Interviewer: The target is an HTH cro/C1-type domain-containing protein from Bacillaceae: MEDIIYIEIGKLIKKTRLLRNLTQQELSESINITRASIANIERGSQKISLYTLYQVAESLDVSPKSLLPEVEVLTKSQKNLNTDLDNLKERLTLKELEWVYQIKKKTENEGGLKDENKKEDRTES

The starting binder is an antibody Fv, numbered sequentially along each chain: VH: QVQLVQSGAEVKKPGSSVKVSCKASGGNLRVLEISWVRQAPGQGLEWMGRIMLKNDDTNYAQKFQGRVTITADKSTSTAYMELSSLRSEDTAVYYCARETFEHIGYGLGRVMDVWGQGTAVTVSS VL: DIQMTQSPSSLSASVGDRVTITCRASQSISNYLSWYQQKPGKAPKLLIYAASSLQSGVPSRFSGSGSGTDFTLTITSLQPEDFATYYCQQTLSEPWTFGQGTKVEIK

Co-folded model of the target and the binder:
Amino acid sequence: MEDIIYIEIGKLIKKTRLLRNLTQQELSESINITRASIANIERGSQKISLYTLYQVAESLDVSPKSLLPEVEVLTKSQKNLNTDLDNLKERLTLKELEWVYQIKKKTENEGGLKDENKKEDRTES
Amino acid sequence: QVQLVQSGAEVKKPGSSVKVSCKASGGNLRVLEISWVRQAPGQGLEWMGRIMLKNDDTNYAQKFQGRVTITADKSTSTAYMELSSLRSEDTAVYYCARETFEHIGYGLGRVMDVWGQGTAVTVSS
Amino acid sequence: DIQMTQSPSSLSASVGDRVTITCRASQSISNYLSWYQQKPGKAPKLLIYAASSLQSGVPSRFSGSGSGTDFTLTITSLQPEDFATYYCQQTLSEPWTFGQGTKVEIK
């Protein structure tokens, strides 16, 4: 559940960064964190702190709320995850997906994970 | 907070050119995008084009393509709009405005949330 | 280009009145619609984006609605400071186009 929030935040940061024609390296330098941290934040695998979110928003010249997903988007993303869980593998970390299944008392099953890593490599070019 | 301050009023003869400046201050200006909008006396608003200060990327409204040139000086955080071959119909107040991104639909869209004070340009013989 | 048509061109109203201004797009623009207020001699001020989202610092008596082609700006209790011209703008497809404006006069 909380990973969906950070996945959507990461997508918004990446989209906004690309709209501003910035590389991950340029954004990381502007807020004094590593490029690897930006990549992990954009993938949703590193949970961005509120302070860092504000630094990113300032660097991208947007309101911080533009980097936070709307509740409707979170509801749709969560519904797609629940509807497509049999089809999802490696979209979320396996530990996080297993934890979500355990909490919801649904099937204990290996979920999707890892597709986001390939997308990061292609967008960094 | 980003603020935009424009150059002063100008009176021009037909056939000449005018160059209006828009100086930005405050906030993070590295990725600033500036649009130009004009307003003839008693008339509505007309978008002319946009520039990204970081890399000088421009988009122009088709109506002004060939007569308008939008440029920027990153070192002074200043955008310029030059309109050539002036006619009496170009008499207007010329505004600069910051474009930023907000949630629109399920994605991000552009809004013009900070405006300069306007520059009156009068074209008369 | 997407044409934006506002109605009415002008109106007069009293303090406390409910005022409604409409904006119609020549083709669907989803909710890519902003509203601006412009007072004489001043730059436009963003009131509403995404058809219905209130810009920070804008009084709650302003509201927007609509999607697709038909949009409405409503002022629920007109105040003396609301004397202005109001513009809609679409930002779906460049060039960004504005409605012709609606002048609101307070009596």

How does it sit?

Designer: Every structure and binding effect here is computed, not measured. Heavy-chain Val31 and Phe101 flank the target's Arg20, which pairs with heavy-chain Glu33. Heavy-chain Lys54, Arg98 and Glu102 form salt bridges with the target's Glu26, Asp61 and Lys65, respectively. The best design so far is called the parent.

Interviewer: Take heavy-chain Lys54Ala, Asn55Lys and Phe101Ser. Lys54 holds the target's Asn21, Leu22 and Glu26, Asn55 grazes its Asn21, and Phe101 lies against its Leu19, Arg20 and Val62. Does this variant retain less affinity?

Designer: Far less, by prediction, and no reliable pose emerges. Removing both a salt bridge and an aromatic ring probably costs too much.

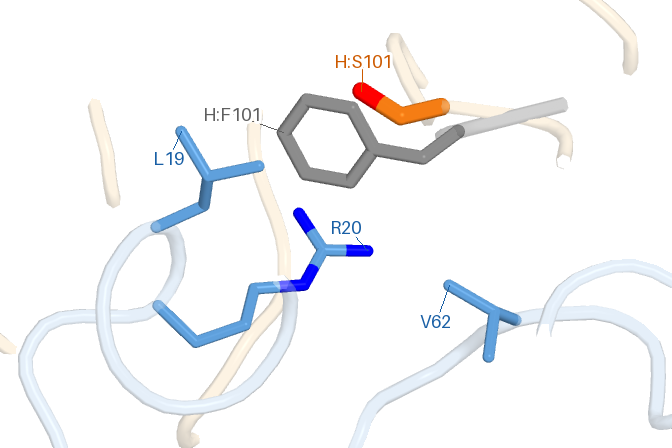
Heavy-chain Phe101Ser laid onto the parent's pose near target Leu19, Arg20 and Val62, with the old side chain gray, the new orange and target residues blue. The close-ups each come from a single predicted structure, whose polar contacts are dashed; only those that persist from model to model count as bonds in the text.

Interviewer: Heavy-chain His103 touches the target's Leu12, Ser66 and Glu70 and hydrogen-bonds to its backbone at Lys65 and Leu68. Is the effect of His103Ser positive, negative or null?

Designer: Negative, as modelled. Serine keeps only the Ser66 contact and seems too short to reach those backbone groups.

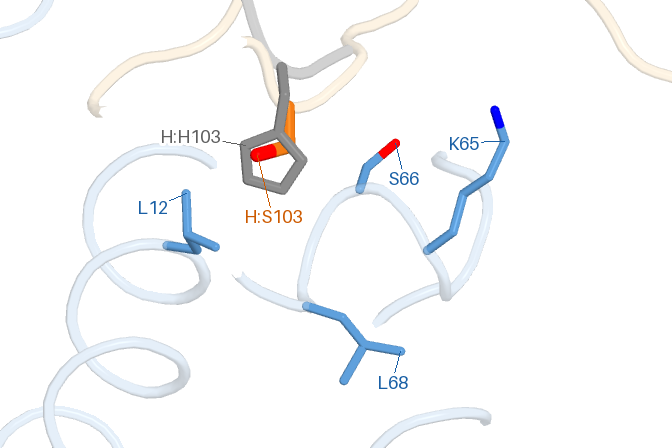
Heavy-chain His103Ser, with the parent laid onto the new pose, near target Leu12, Lys65, Ser66 and Leu68.

Interviewer: Heavy-chain Tyr106 has no steady contact, and Gly107 brushes the target's Lys15. Is Tyr106Gly with Gly107Asp a downgrade?

Designer: No, a predicted upgrade, and it becomes the parent. Asp107 forms a salt bridge with Lys15. That plausibly helps, though Gly106, also without steady contact, could contribute by freeing the loop.

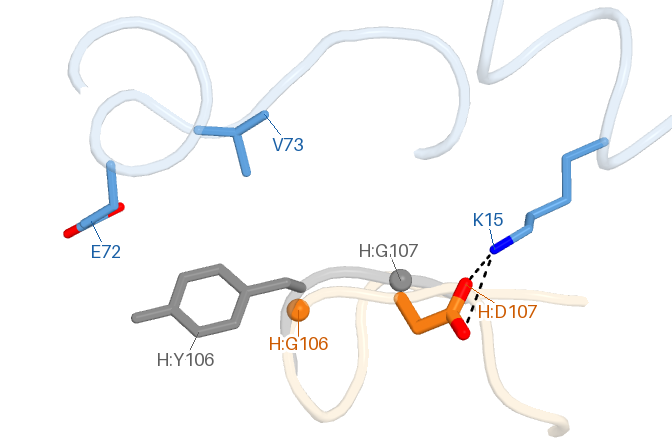
Heavy-chain Tyr106Gly and Gly107Asp near target Lys15, Glu72 and Val73.

Interviewer: Now heavy-chain Arg30Ile, Met52Tyr and His103Ser. Arg30 skims the target's Glu26 and Ser30, Met52 rests on its Arg20 and Asn21, and His103 grips its backbone. Does the binder attach better?

Designer: No, it is expected to attach less well. Ile30 has no steady contact, and Tyr52 hydrogen-bonds to the Arg20 backbone. Ser103 again loses its backbone bonds, making it the likely culprit.

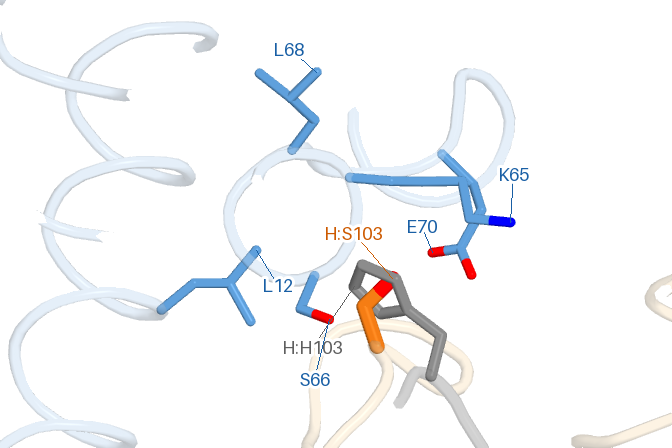
Heavy-chain His103Ser near target Leu12, Lys65, Ser66, Leu68 and Glu70.

Interviewer: Summarise the consequence of heavy-chain Leu53Phe and Asp107Asn with light-chain Leu92Tyr. Only Asp107 has a steady partner, the target's Lys15.

Designer: Essentially unaltered predicted binding, so the parent stays. Both new rings remain off the target, while Asn107 hydrogen-bonds to Lys15. A neutral polar partner may suffice there.

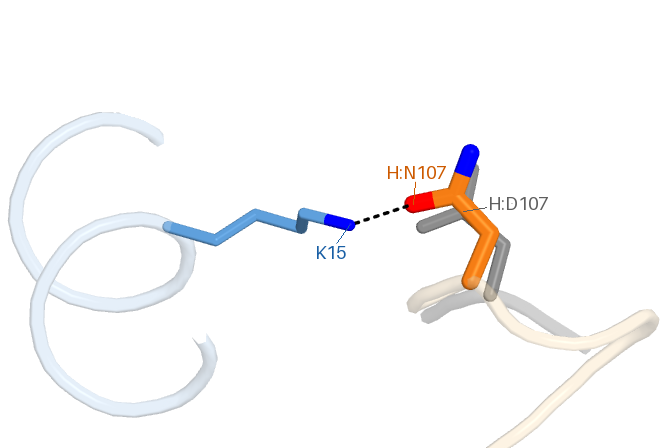
Heavy-chain Asp107Asn beside target Lys15.

Interviewer: Light-chain Trp96 has no steady target contact. What happens with Trp96Phe?

Designer: Computed binding improves, and the mutation is carried forward. Phenylalanine makes no steady contact either, so the interface doesn't explain the gain.

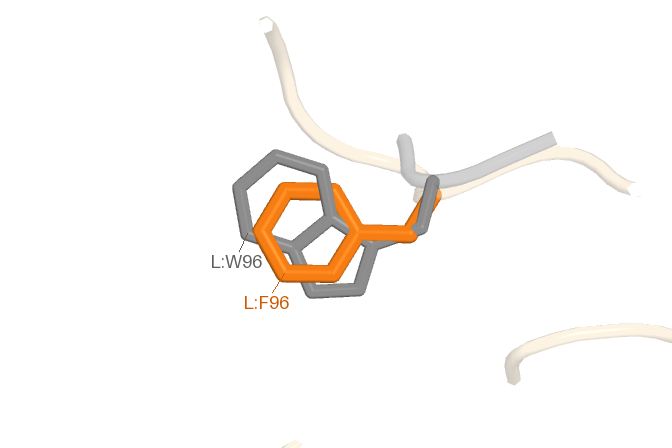
Light-chain Trp96Phe, with no target residue close enough to draw.

Interviewer: Consider heavy-chain Leu32Ile, Glu33Asp and Thr100Gly. Leu32 grazes the target's Asp61, Glu33 pairs with its Arg20, and Thr100 hydrogen-bonds to the Asp61 backbone. Is less affinity retained?

Designer: Yes, much less is predicted. Ile32 still grazes Asp61 and Asp33 keeps the salt bridge, but glycine has no hydroxyl for the backbone bond. That loss may matter, though no variant isolates it.

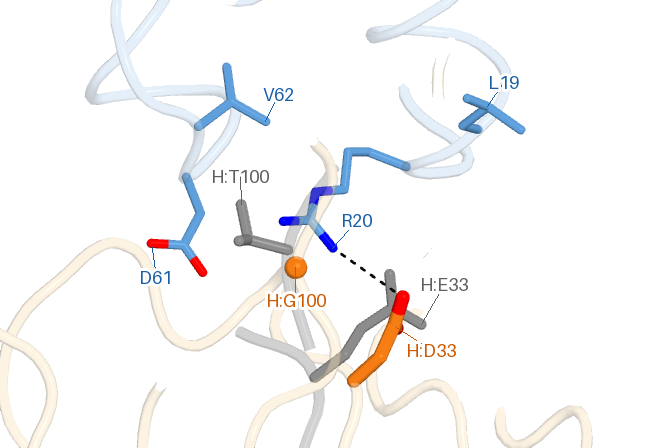
Heavy-chain Glu33Asp and Thr100Gly near target Leu19, Arg20, Asp61 and Val62.

Interviewer: Heavy-chain Leu108 nestles against the target's Leu12, Lys15 and Leu19. Which way does Leu108Pro move affinity?

Designer: Down, in the prediction. Proline adds the target's Thr16, but heavy-chain Phe101 and Glu102 lose their hydrogen bonds to its Ser66, and heavy-chain His103 leaves Leu12. The rigid ring may reshape the loop in a way these neighbours accommodate poorly.

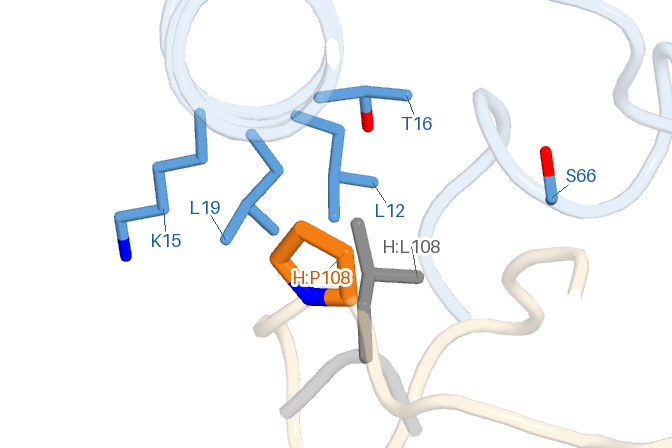
Heavy-chain Leu108Pro near target Leu12, Lys15, Thr16, Leu19 and Ser66.

Interviewer: Combine that mutation with heavy-chain Asn28Gly and light-chain Tyr49Trp. Asn28 touches the target's Glu58, and Tyr49 brushes its Lys65. Is this a downgrade?

Designer: Yes, a large one, as computed. Gly28 and Trp49 have no steady contacts, and Pro108 touches only Lys15 and Leu19. Several small losses probably add up.

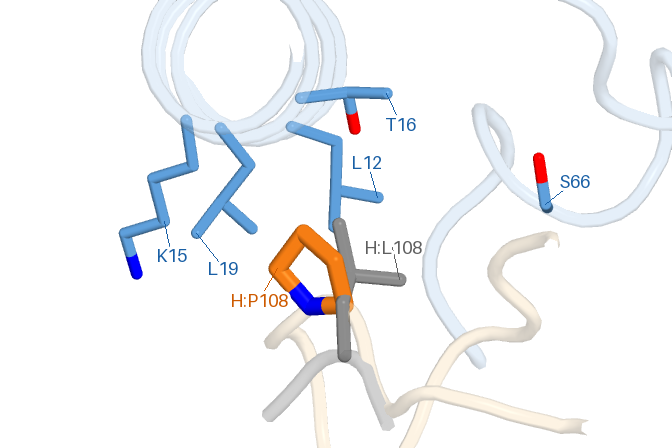
Heavy-chain Leu108Pro near target Leu12, Lys15, Thr16, Leu19 and Ser66.

Interviewer: Heavy-chain Arg30 only skims the target's Glu26 and Ser30. Does Arg30Ser make the binder attach better?

Designer: No, it is modelled to attach about as before, and the parent stays. Serine makes no steady contact, suggesting arginine contributes little.

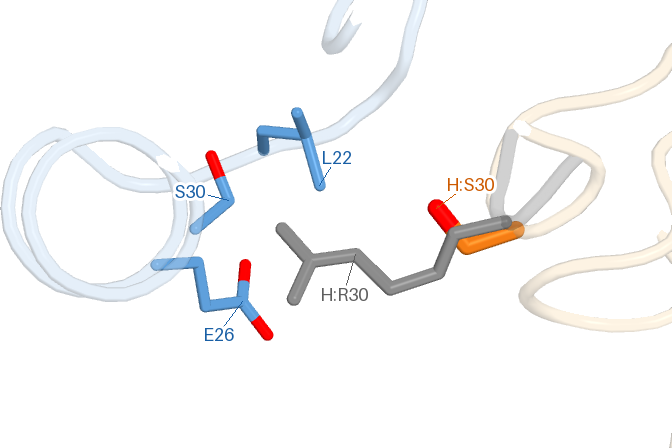
Heavy-chain Arg30Ser near target Leu22, Glu26 and Ser30.

Interviewer: Sum up heavy-chain Asp57Glu, His103Asn and Leu108Pro. Asp57 grazes the target's Asn21, His103 bonds to its backbone at Lys65, Ser66 and Leu68, and Leu108 covers its Leu12, Lys15 and Leu19.

Designer: Enhanced predicted binding, so all three enter the parent. The longer Glu57 hydrogen-bonds to Asn21. Asn103, unlike serine, keeps Leu12 and the Leu68 backbone bond, while Pro108 touches Lys15, Thr16 and Leu19. Proline alone is unfavorable, so its companions apparently offset or accommodate it.

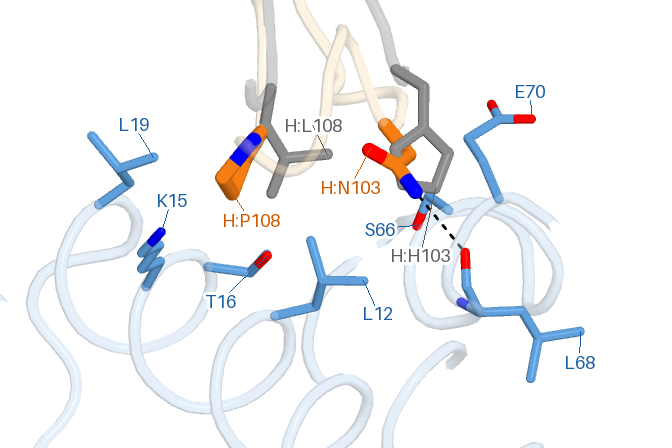
Heavy-chain His103Asn and Leu108Pro near target Leu12, Lys15, Thr16, Leu19, Ser66, Leu68 and Glu70.

Interviewer: Heavy-chain Val31 sits among the target's Arg20, Leu22, Leu60 and Asp61. What happens with Val31Leu?

Designer: Predicted binding deteriorates. Leucine keeps those contacts and adds a backbone hydrogen bond to Arg20, but heavy-chain Arg98 loses its salt bridge with Asp61. The extra bulk probably displaces neighbours.

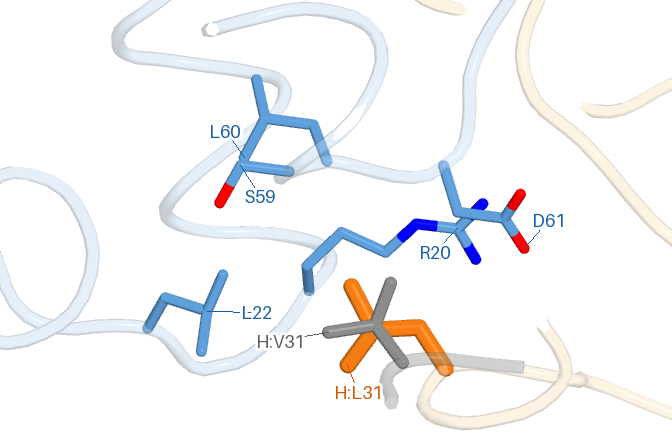
Heavy-chain Val31Leu among target Arg20, Leu22, Ser59, Leu60 and Asp61.

Interviewer: Take heavy-chain Val31Asp, Lys54Thr and Phe101Leu. Val31 fills that same niche, Lys54 pairs with the target's Glu26, and Phe101 covers its Leu19, Arg20 and Val62. Does less affinity remain?

Designer: Far less is expected, with no trustworthy pose. Placing an acid near Asp61, removing a salt bridge and losing the ring could each hurt.

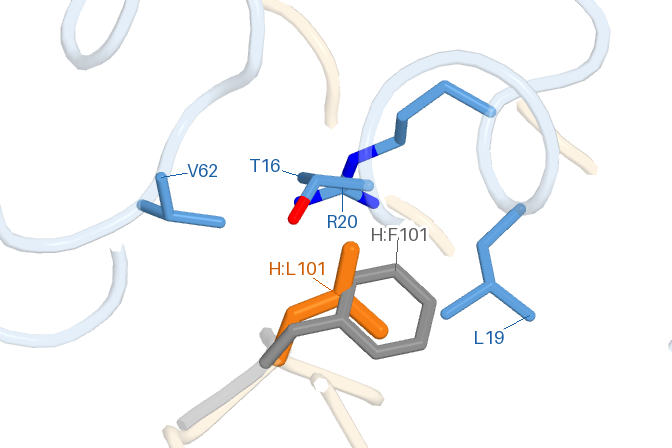
Heavy-chain Phe101Leu near target Thr16, Leu19, Arg20 and Val62.

Interviewer: Heavy-chain Lys54 engages the target's Asn21, Leu22 and Glu26, and heavy-chain Glu102 its Ser63 and Lys65. What is the effect of Lys54Arg with Glu102Asp?

Designer: Strongly negative, by prediction, although both salt bridges survive. Arg54 adds a bond to the target's Arg20 backbone, Asp102 loses Ser63, and heavy-chain Val31 slips off Leu22. Side-chain length and shape seem to matter alongside charge.

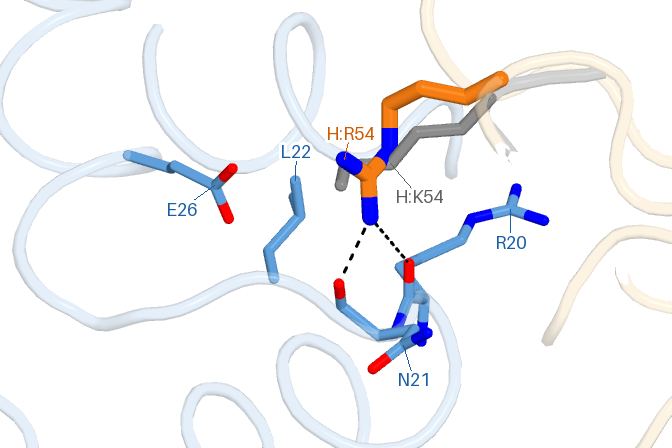
Heavy-chain Lys54Arg near target Arg20, Asn21, Leu22 and Glu26.

Interviewer: Heavy-chain Val31 occupies its niche by the target's Leu60, while heavy-chain Gly106 brushes the target's Leu12 and Lys15. Is Val31Lys with Gly106Ala a downgrade?

Designer: Yes, a steep predicted one. Ala106 gains a backbone hydrogen bond to Lys15, and Lys31 bonds to the target's Ser59 backbone but leaves Leu60. The Asp61 salt bridge breaks again, consistent with crowding.

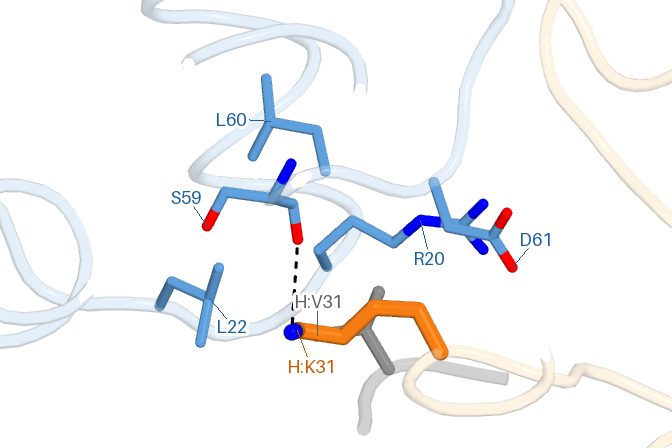
Heavy-chain Val31Lys among target Arg20, Leu22, Ser59, Leu60 and Asp61.

Interviewer: And heavy-chain Val31Tyr with Asn103His? Val31 sits in that niche, and Asn103 holds the target's Leu12, Ser66 and Leu68. Does the binder attach better?

Designer: No, far less well, as modelled. Tyr31 reaches the target's Ser59, but the pose shifts, His103 touches only Ser66, and heavy-chain Glu33 loses its salt bridge with Arg20. Histidine fits in earlier parents, so I suspect tyrosine's bulk.

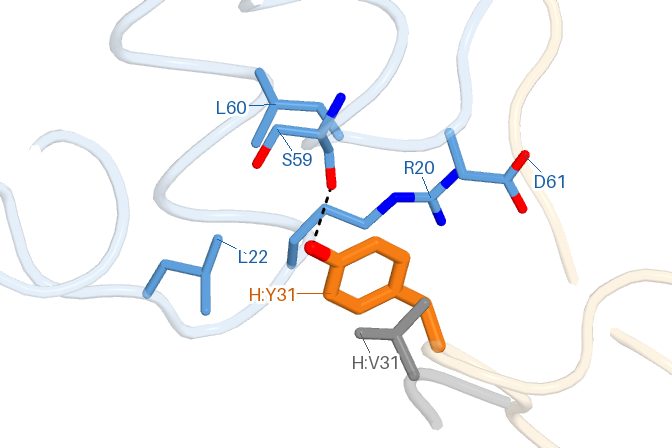
Heavy-chain Val31Tyr, with the parent laid onto the new pose, near target Arg20, Leu22, Ser59, Leu60 and Asp61.

Interviewer: Which design is best overall?

Designer: The one carrying heavy-chain Asp57Glu, His103Asn, Tyr106Gly, Gly107Asp and Leu108Pro with light-chain Trp96Phe. It is predicted to bind far better than the start, with a confidently modelled interface: VH: QVQLVQSGAEVKKPGSSVKVSCKASGGNLRVLEISWVRQAPGQGLEWMGRIMLKNDETNYAQKFQGRVTITADKSTSTAYMELSSLRSEDTAVYYCARETFENIGGDPGRVMDVWGQGTAVTVSS VL: DIQMTQSPSSLSASVGDRVTITCRASQSISNYLSWYQQKPGKAPKLLIYAASSLQSGVPSRFSGSGSGTDFTLTITSLQPEDFATYYCQQTLSEPFTFGQGTKVEIK

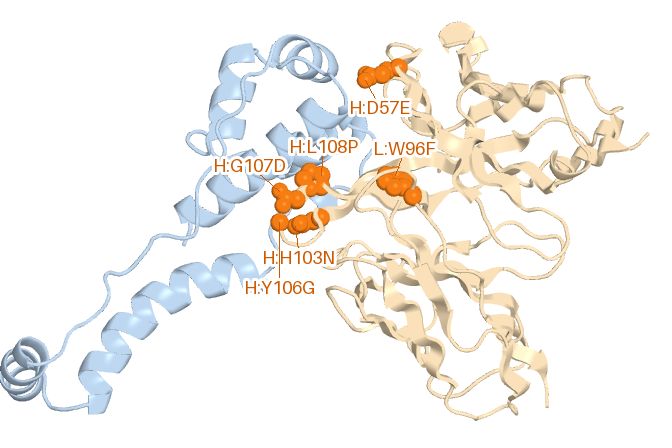
The whole final complex, target pale blue and binder pale orange, with side chains that differ from the start as orange spheres.

Interviewer: What does this target want from a binder?

Designer: The predictions favor small, hydrophobic heavy-chain Val31 beside the target's Leu22 and Leu60, and aromatic heavy-chain Phe101 over its Leu19, Arg20 and Val62. Around them, heavy-chain Glu33, Lys54, Arg98, Glu102 and Asp107 complement the target's charges, though asparagine may serve at 107. Heavy-chain Glu57, Thr100 and Asn103 supply hydrogen bonds, with position 103 apparently needing enough reach for the target's Leu68 backbone.

The predictions discourage larger or charged residues at heavy-chain 31, serine at 103, and proline at 108 without its accompanying mutations. Even charge-preserving swaps deserve caution, and a new contact may not repay the ones it displaces.